Q: How can a small helical protein hold on to a surface where acidic and basic side chains are interspersed with exposed hydrophobic ones?

A: It has to cover the nonpolar patches while giving nearby charges suitable partners. Here that surface belongs to a toxin from the Microgenomates group, and the binder has 93 residues. All structures and binding effects are computed, and none is measured.

Q: These are the starting sequences.

Target: MVFKFKYNVSFDSDKNTLLKETRGMSFEDLLDLVYNGKVLDNIEHNNLKKHPNQSVLIIKTTGYVYAMPYVIDDKKKMIFLKTAYPSHNLTKKYAKNNTG

Binder: DEEEEEEELTFFIDQFKDFLDFMKPAKSLLKRKSGNSSEKSRIKRVIKSMVEDFLEEQKNRAKSLKDEDDGYSDEIIKLYKEMMKALLKFLKQ

Folding the sequences together gives this model.
Amino acid sequence: MVFKFKYNVSFDSDKNTLLKETRGMSFEDLLDLVYNGKVLDNIEHNNLKKHPNQSVLIIKTTGYVYAMPYVIDDKKKMIFLKTAYPSHNLTKKYAKNNTG
Amino acid sequence: DEEEEEEELTFFIDQFKDFLDFMKPAKSLLKRKSGNSSEKSRIKRVIKSMVEDFLEEQKNRAKSLKDEDDGYSDEIIKLYKEMMKALLKFLKQ
């Protein structure tokens, strides 16, 4: 599906380097996939009393499905990408159901 | 629903196993830096931060499904603690 972040996006450069060195995948690569309609799901942790604006994008790649947790800061108008990781189990889950 | 709870616990365990496979290349990277303790320390901090974010997401998922702070997530919280302990041992090497 087509997904668009509502604020500017940032991430930790050291995490980006490690992700690239260990998996050959960067936050920029994942964001390109997001902007090109490769989002399978956006899971919002919207128990507002306990989970302040945390969500997870499920992203289709040519290999494994990636989970990319992110935080929305409405006051600062910022999106922070916390991490990203591939998952064999998410790959199976979203291949069978497309929505999860 | 007990069937939904068992499925989510199994999903969490499998997610952790997959993440450990993800961490294998990070361990190899640390071995390649064996003569550079400053670089090893930096990489370990980044790995620890990535693991903490992963585990926090799994805990948030469990809380979101249950809509409570305790009870339903007790087994997941135990696994979280065991996983963090295992990670800390991995990083001390």
């Amino acid at each position: 599906m087509v997904f668009k972040f509502k604020y500017n996006v940032s991430f930790d450069s050291d995490k980006n380097t490690l992700l690239k060195e260990t998996r050959g995948m960067s936050f920029e690569d994942l964001l390109d996939l997001v902007y090109n309609g490769k989002v399978l799901d956006n899971i919002e942790h919207n128990n507002l009393k306990k989970h302040p604006n945390q969500s997870v994008l499920i992203i289709k790649t040519t290999g494994y499905v990636y989970a990319m947790p992110y935080v929305i800061d409405d006051k600062k108008k910022m999106i922070f990408l916390k991490t990203a990781y591939p998952s064999h189990n998410l790959t199976k889950k979203y291949a069978k159901n497309n929505t999860g | 629903d007990e069937e939904e709870e068992e499925e989510e616990l199994t999903f969490f365990i499998d997610q952790f196993k997959d993440f450990l496979d993800f961490m294998k290349p990070a361990k190899s990277l640390l071995k390649r830096k064996s003569g550079n303790s400053s670089e090893k320390s930096r990489i370990k901090r980044v790995i620890k931060s990535m693991v903490e974010d992963f585990l926090e997401e799994q805990k948030n998922r469990a809380k979101s499904l249950k809509d409570e702070d305790d009870g339903y997530s007790d087994e997941i919280i135990k696994l979280y603690k065991e996983m963090m302990k295992a990670l800390l041992k991995f990083l001390k090497q």

What does Phe11→Arg + Lys24→Ile do? In the binder's first helix, Phe11 rests against target Leu90, while Lys24 has no lasting contact.

A: Predicted affinity is lower, so the starting design remains the incumbent, the best so far. Neither new residue holds on to the target, and binder Gln15 loses its hydrogen bond to target Ser87. Arginine may be a poor neighbour for leucine, though either change could be responsible.

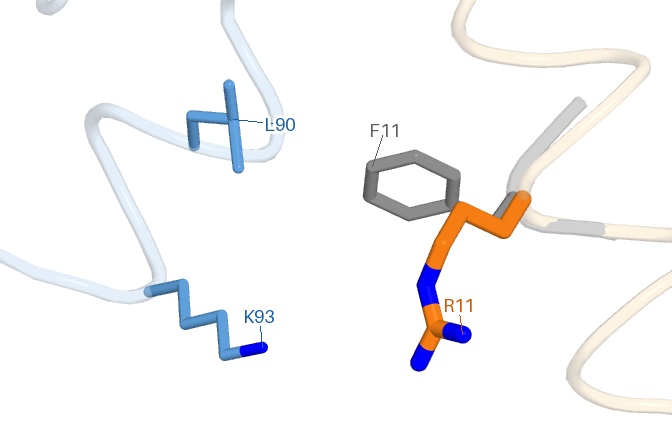
Phe11→Arg near target Leu90 and Lys93, with the old side chain gray, the new one orange and target residues blue. These views use one predicted model apiece and draw its polar contacts as dashes; the description keeps to bonds found in a majority of the models.

Q: And Glu3→Lys + Glu39→Lys, where neither glutamate steadily touches the target?

A: The pair is predicted to be harmless, without displacing the incumbent. The lysines find no partners either, which probably explains why reversing these charges matters little.

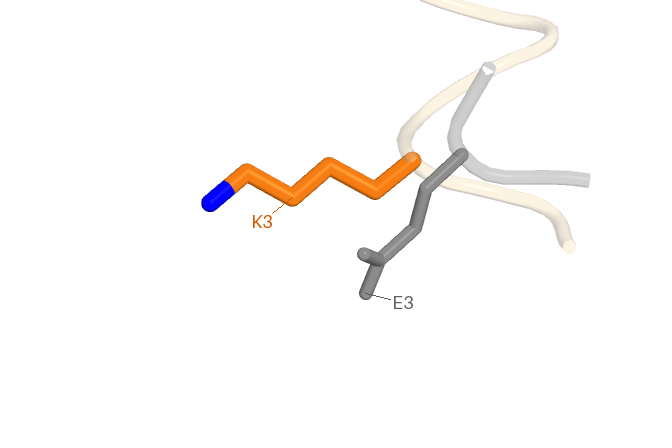
Glu3→Lys, with the old binder laid onto the new pose and no target residue close enough to draw.

Q: What about Arg61→Trp + Lys63→Glu in the second helix? Arg61 lies near the like charge of target Lys93, and Lys63 is free.

A: Predicted affinity is about the same, and the incumbent stays. Trp61 lies against target Ile43 and His45, and Glu63 hydrogen-bonds to Asn47. Hydrogen bonds lost by binder Asp18 may offset these gains.

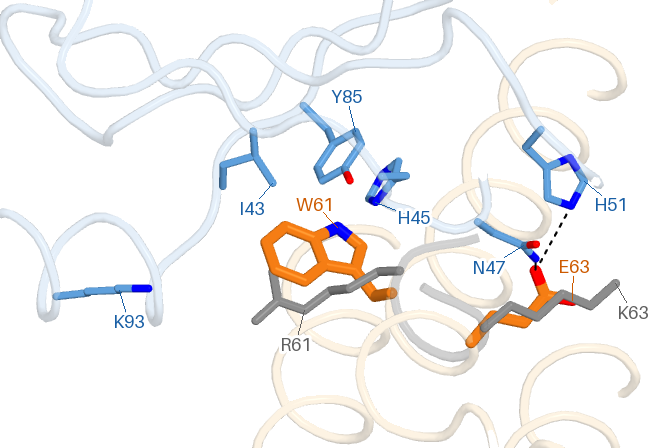
Arg61→Trp + Lys63→Glu with target Ile43, His45, Asn47 and Lys93.

Q: Take Val46→Thr + Lys63→Glu. Val46 nestles against target Asp14, Lys15 and Leu18.

A: This mutant is predicted to improve binding and becomes the incumbent. Thr46 keeps all three neighbours, while Glu63 forms a salt bridge with target Lys50 and a hydrogen bond with His51. Threonine may suit a partly charged patch, and glutamate a basic loop, but neither change is tested alone.

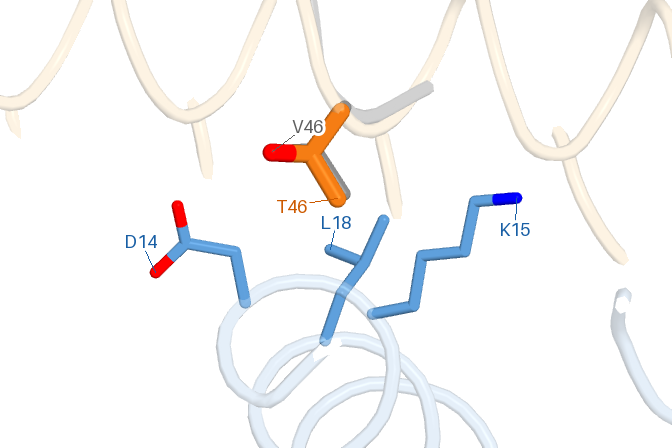
Val46→Thr beside target Asp14, Lys15 and Leu18.

Q: How does Phe22→Met + Ala26→Val fare? Phe22 leans on target Arg23, and Ala26 grazes Thr22.

A: It is predicted to impair binding and is dropped. Met22 reaches target Arg23, Tyr85 and Pro86, while Val26 only brushes Leu18 and Thr22. The contacts do not explain the decline.

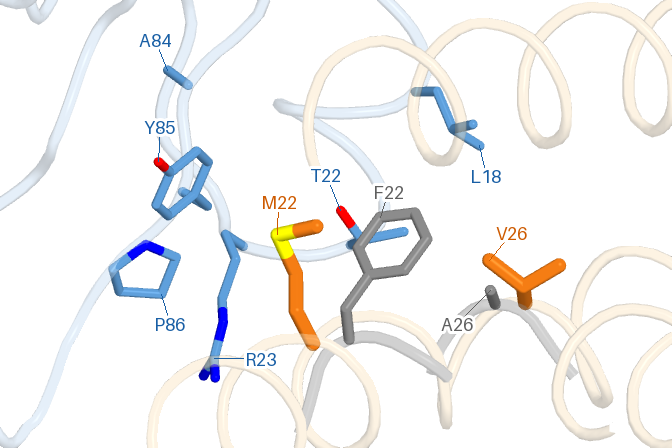
Phe22→Met + Ala26→Val with target Leu18, Thr22, Arg23, Tyr85 and Pro86.

Q: And Phe22→Met + Leu29→Lys, given that Leu29 touches target Glu21?

A: Predicted affinity is lower, so the incumbent stands. Lys29 makes a salt bridge with Glu21, and Met22 contacts target Arg23 and Tyr85. The shared methionine is a suspect, perhaps fitting this pose less well than a flat ring.

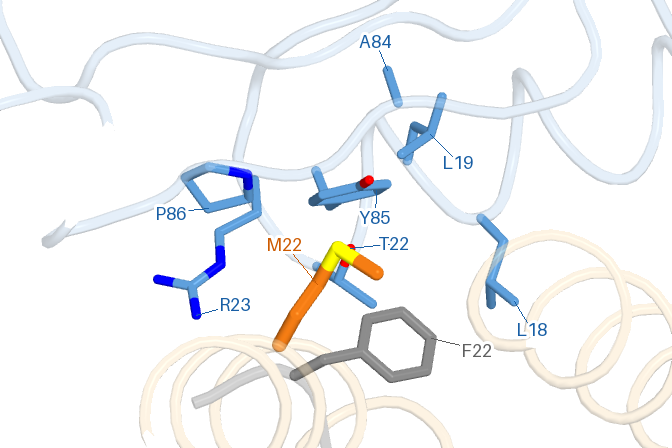
Phe22→Met among target Arg23, Tyr85 and Pro86.

Q: What of Arg61→Lys + Glu68→Leu? Arg61 now hydrogen-bonds to target Asn89 and sits by Leu90 and Lys93. Glu68, in a loop, pairs with target Lys50.

A: Predicted binding hardly moves, and neither change is kept. Lys61 just skims Leu90, and Leu68 has no steady partner, so the old contacts appear dispensable.

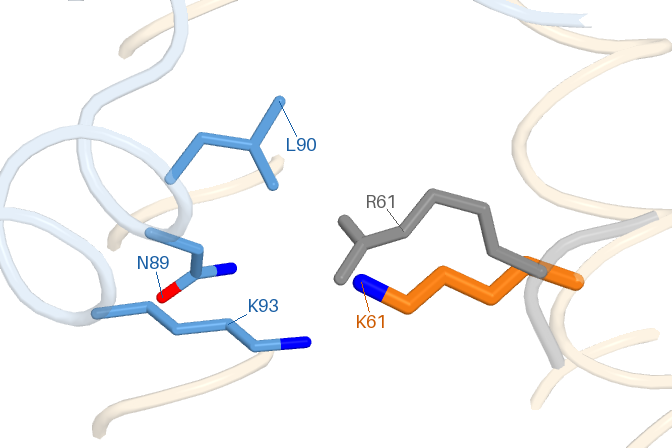
Arg61→Lys near target Asn89, Leu90 and Lys93.

Q: Consider Arg42→Ser + Asn60→Pro. Arg42 touches target Asp14, while Asn60 lies against His45 and hydrogen-bonds to His51 and Gln54.

A: The pair is predicted to be very harmful and is discarded. Ser42 and Pro60 keep only glancing contacts, and binder Glu56 loses its salt bridge to target Lys82. Proline lacks a backbone amide hydrogen and may distort the second helix.

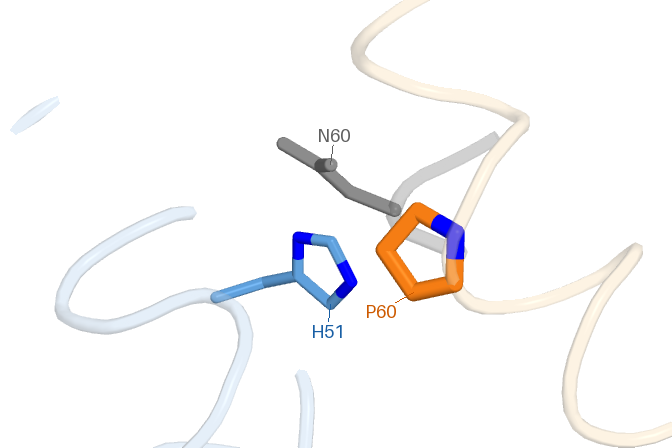
Asn60→Pro near target His51, with the old binder laid onto the new pose.

Q: What happens with Glu56→Tyr + Glu57→Lys? Glu56 pairs with target Lys82, and Glu57 hydrogen-bonds to His45 while touching Val56 and Pro69.

A: Predicted affinity is far lower, leaving the incumbent in place. The binder shifts, Tyr56 finds no partner, and Lys57 ends up close to target Lys82. Trading attraction for repulsion is a likely cause.

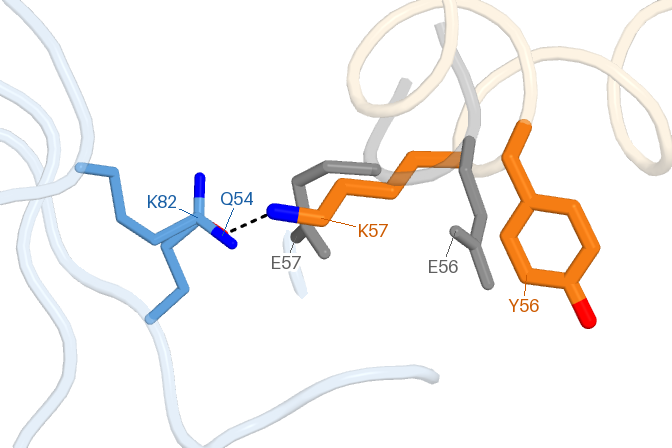
Glu56→Tyr + Glu57→Lys near target Gln54 and Lys82, with the old binder laid onto the new pose.

Q: And Lys17→Glu + Leu29→Pro? Lys17 brushes target His88, and Leu29 rests on Glu21.

A: This is predicted to impair binding severely and is rejected. The model cannot place the binder reliably, so new contacts are unknown. Proline may disrupt the first helix, although the charge reversal could contribute.

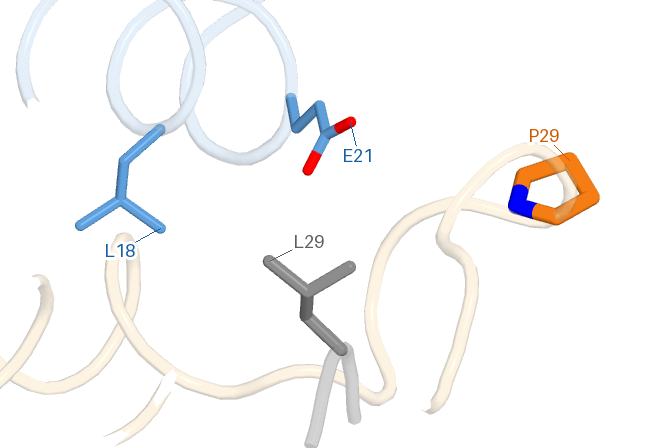
Leu29→Pro near target Leu18 and Glu21, with the mutant laid onto the earlier design's pose.

Q: How about Asp21→Ser + Phe22→Asn? Asp21 grazes target Arg23 and His88, and Phe22 lies on Arg23.

A: The mutant is predicted to be harmful and is set aside. Ser21 only skims Arg23, while Asn22 hydrogen-bonds to Arg23 and the backbone of target Pro86. Those bonds may not repay the loss of a large nonpolar side chain.

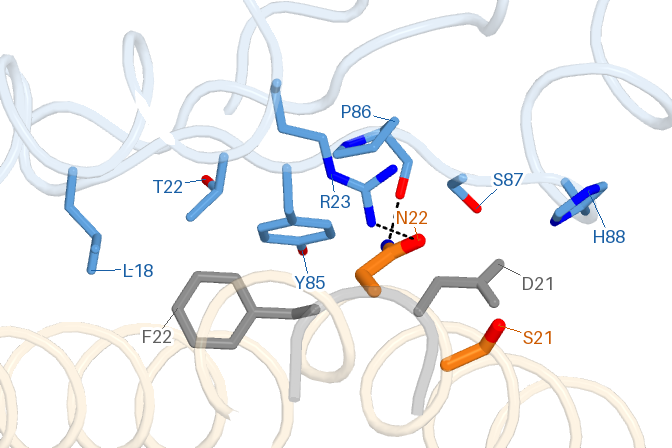
Asp21→Ser + Phe22→Asn with target Arg23, Pro86 and His88.

Q: What follows from Phe11→His + Thr46→Trp? Phe11 now touches target Asn89, and Thr46 meets Asp14, Lys15 and Leu18.

A: Predicted affinity is much lower, and the incumbent stays. No trustworthy pose emerges. Tryptophan is plausibly too bulky for a spot that accommodates valine or threonine, though His11 cannot be cleared.

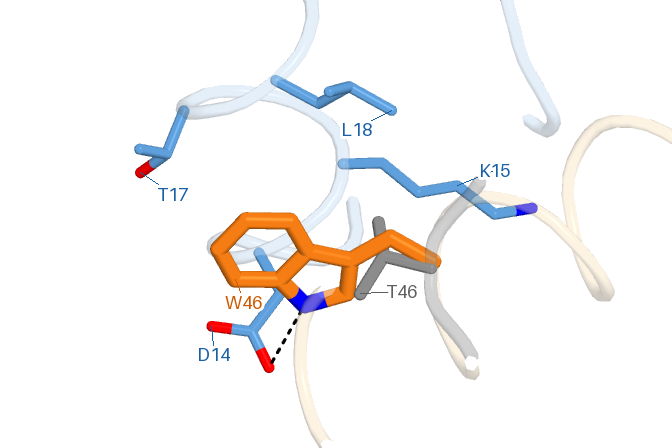
Thr46→Trp beside target Asp14, Lys15, Thr17 and Leu18.

Q: Take Asp14→Arg + Asn60→Tyr. The binder's Asp14 touches target His88 and Asn89 and pairs with Lys92, while Asn60 bonds to His51 and Gln54.

A: Together they are predicted to be harmless, but are not adopted. Arg14 retains only Asn89, and Tyr60 spreads over target His45, His51, Pro52 and Gln54. Broader packing may compensate for lost polar bonds.

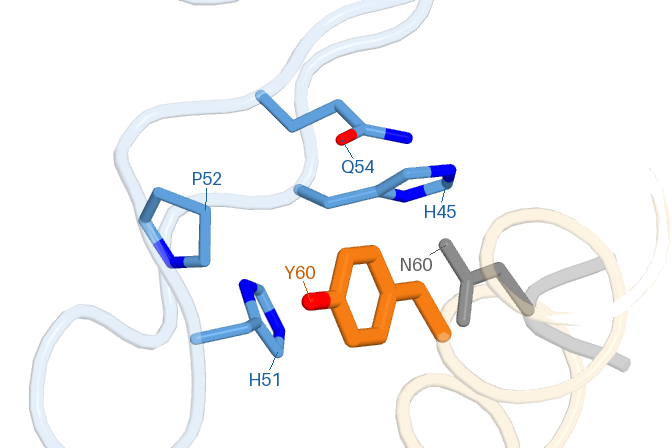
Asn60→Tyr with target His45, His51, Pro52 and Gln54.

Q: And Phe11→Gly + Glu56→Gln, replacing residues that touch target Asn89 and pair with Lys82, respectively?

A: Predicted affinity is essentially unchanged, as is the incumbent. Gly11 hydrogen-bonds to Asn89 through its backbone, and Gln56 brushes target Gln54 and Lys82. Neither the ring nor the salt bridge seems essential, which points towards the introduced residues in the earlier declines at these positions.

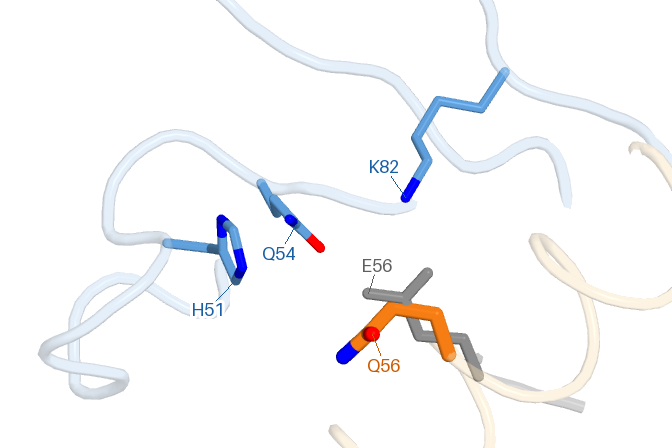
Glu56→Gln near target His51, Gln54 and Lys82.

Q: What does Ser49→Lys + Glu57→Leu do? Ser49 hydrogen-bonds to target Lys15, and Glu57 meets His45, Val56 and Pro69.

A: Predicted affinity is higher, making this the incumbent. The binder shifts, with Lys49 forming salt bridges to target Asp12 and Asp14. Leu57 lies against target Gln54, Pro69 and Lys82, and its backbone bonds to Gln54. Charge pairing and nonpolar packing may both help, but their shares cannot be separated.

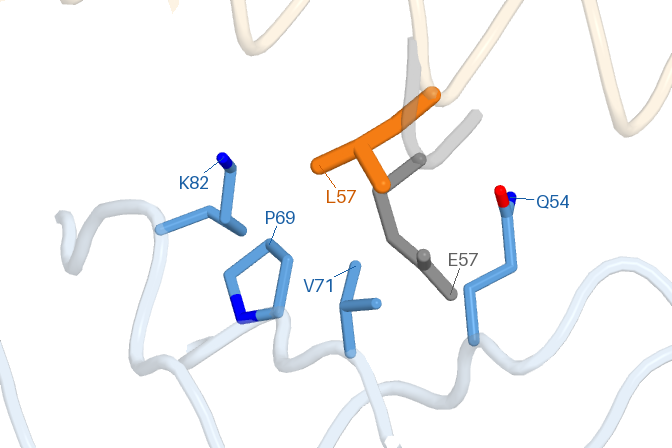
Glu57→Leu among target Gln54, Pro69, Val71 and Lys82, with the old binder laid onto the new pose.

Q: What about Pro25→Glu + Arg61→Tyr? Pro25 grazes target Thr22 and Arg23, and Arg61 now lies on His45, bonding to it through the backbone.

A: The pair is predicted to be helpful and is carried forward. Glu25 forms a salt bridge with target Arg23, and Tyr61 rests against His45. The new charge pair, a helix freed of proline, or the aromatic contact could each contribute.

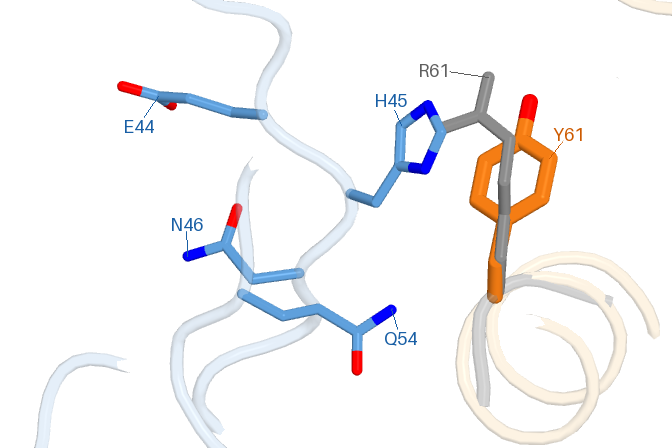
Arg61→Tyr near target His45 and Gln54.

Q: And Phe22→Met + Glu39→Lys? Phe22 now contacts target Leu19, Thr22, Arg23, Tyr85 and Pro86, while Glu39 sits near the like charge of Glu21.

A: Predicted affinity stays about level, so the incumbent is retained. Met22 touches target Leu19, Ala84 and Tyr85, and Lys39 just reaches Glu21. Relieved repulsion might offset poorer packing, or methionine may be acceptable in this pose.

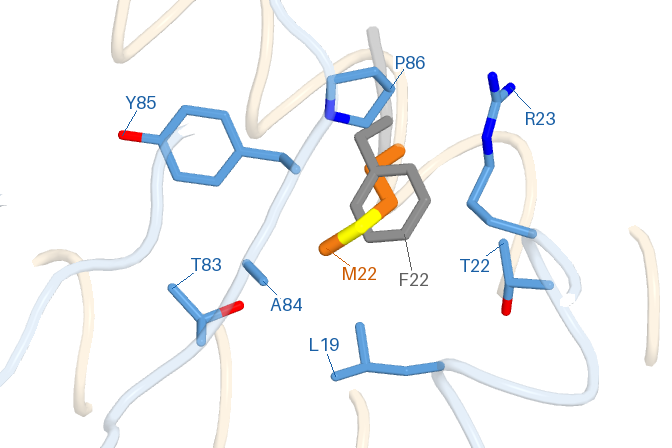
Phe22→Met with target Leu19, Arg23, Ala84, Tyr85 and Pro86.

Q: Which design comes out best overall?

A: The one carrying Pro25→Glu + Val46→Thr + Ser49→Lys + Glu57→Leu + Arg61→Tyr + Lys63→Glu. Its predicted affinity is far higher than at the start, and its interface is modelled confidently.

Final binder: DEEEEEEELTFFIDQFKDFLDFMKEAKSLLKRKSGNSSEKSRIKRTIKKMVEDFLELQKNYAESLKDEDDGYSDEIIKLYKEMMKALLKFLKQ

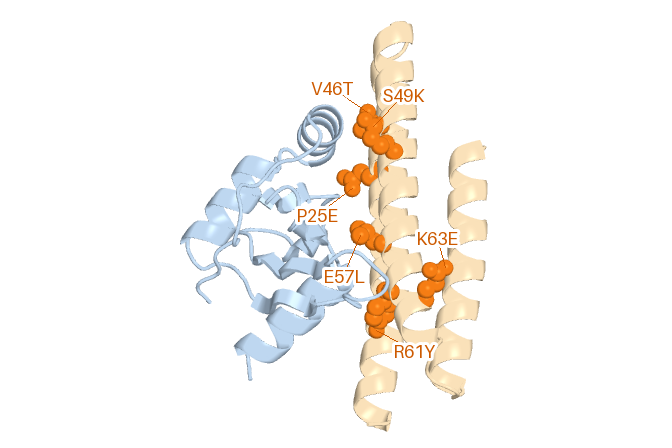
The final complex, with the target pale blue, the binder pale orange and side chains differing from the start as orange spheres.

Q: What does this target want from a binder?

A: The predictions favor two intact helices with nonpolar contacts flanked by matching charges. In the first, binder Phe22 covers the patch around target Leu19 and Pro86, Gln15 and Asp18 hydrogen-bond to the loop around target Ser87, and Glu25 meets target Arg23. Binder Phe19 and Phe54 both lie against target Tyr85.

The second helix favors a small residue at 46, a positive one at 49 facing target Asp12, leucine at 57 against target Pro69, and tyrosine at 61 against target His45. Binder Asp53 pairs with target Lys15 and Lys82, and Glu63 and Asp67 face the loop bearing target Lys50 and His51.

Because changes come in pairs, these preferences remain inferences. The predictions argue against prolines within the helices, bulk at 46, a small polar residue at 22, and positive charge at 57 beside target Lys82.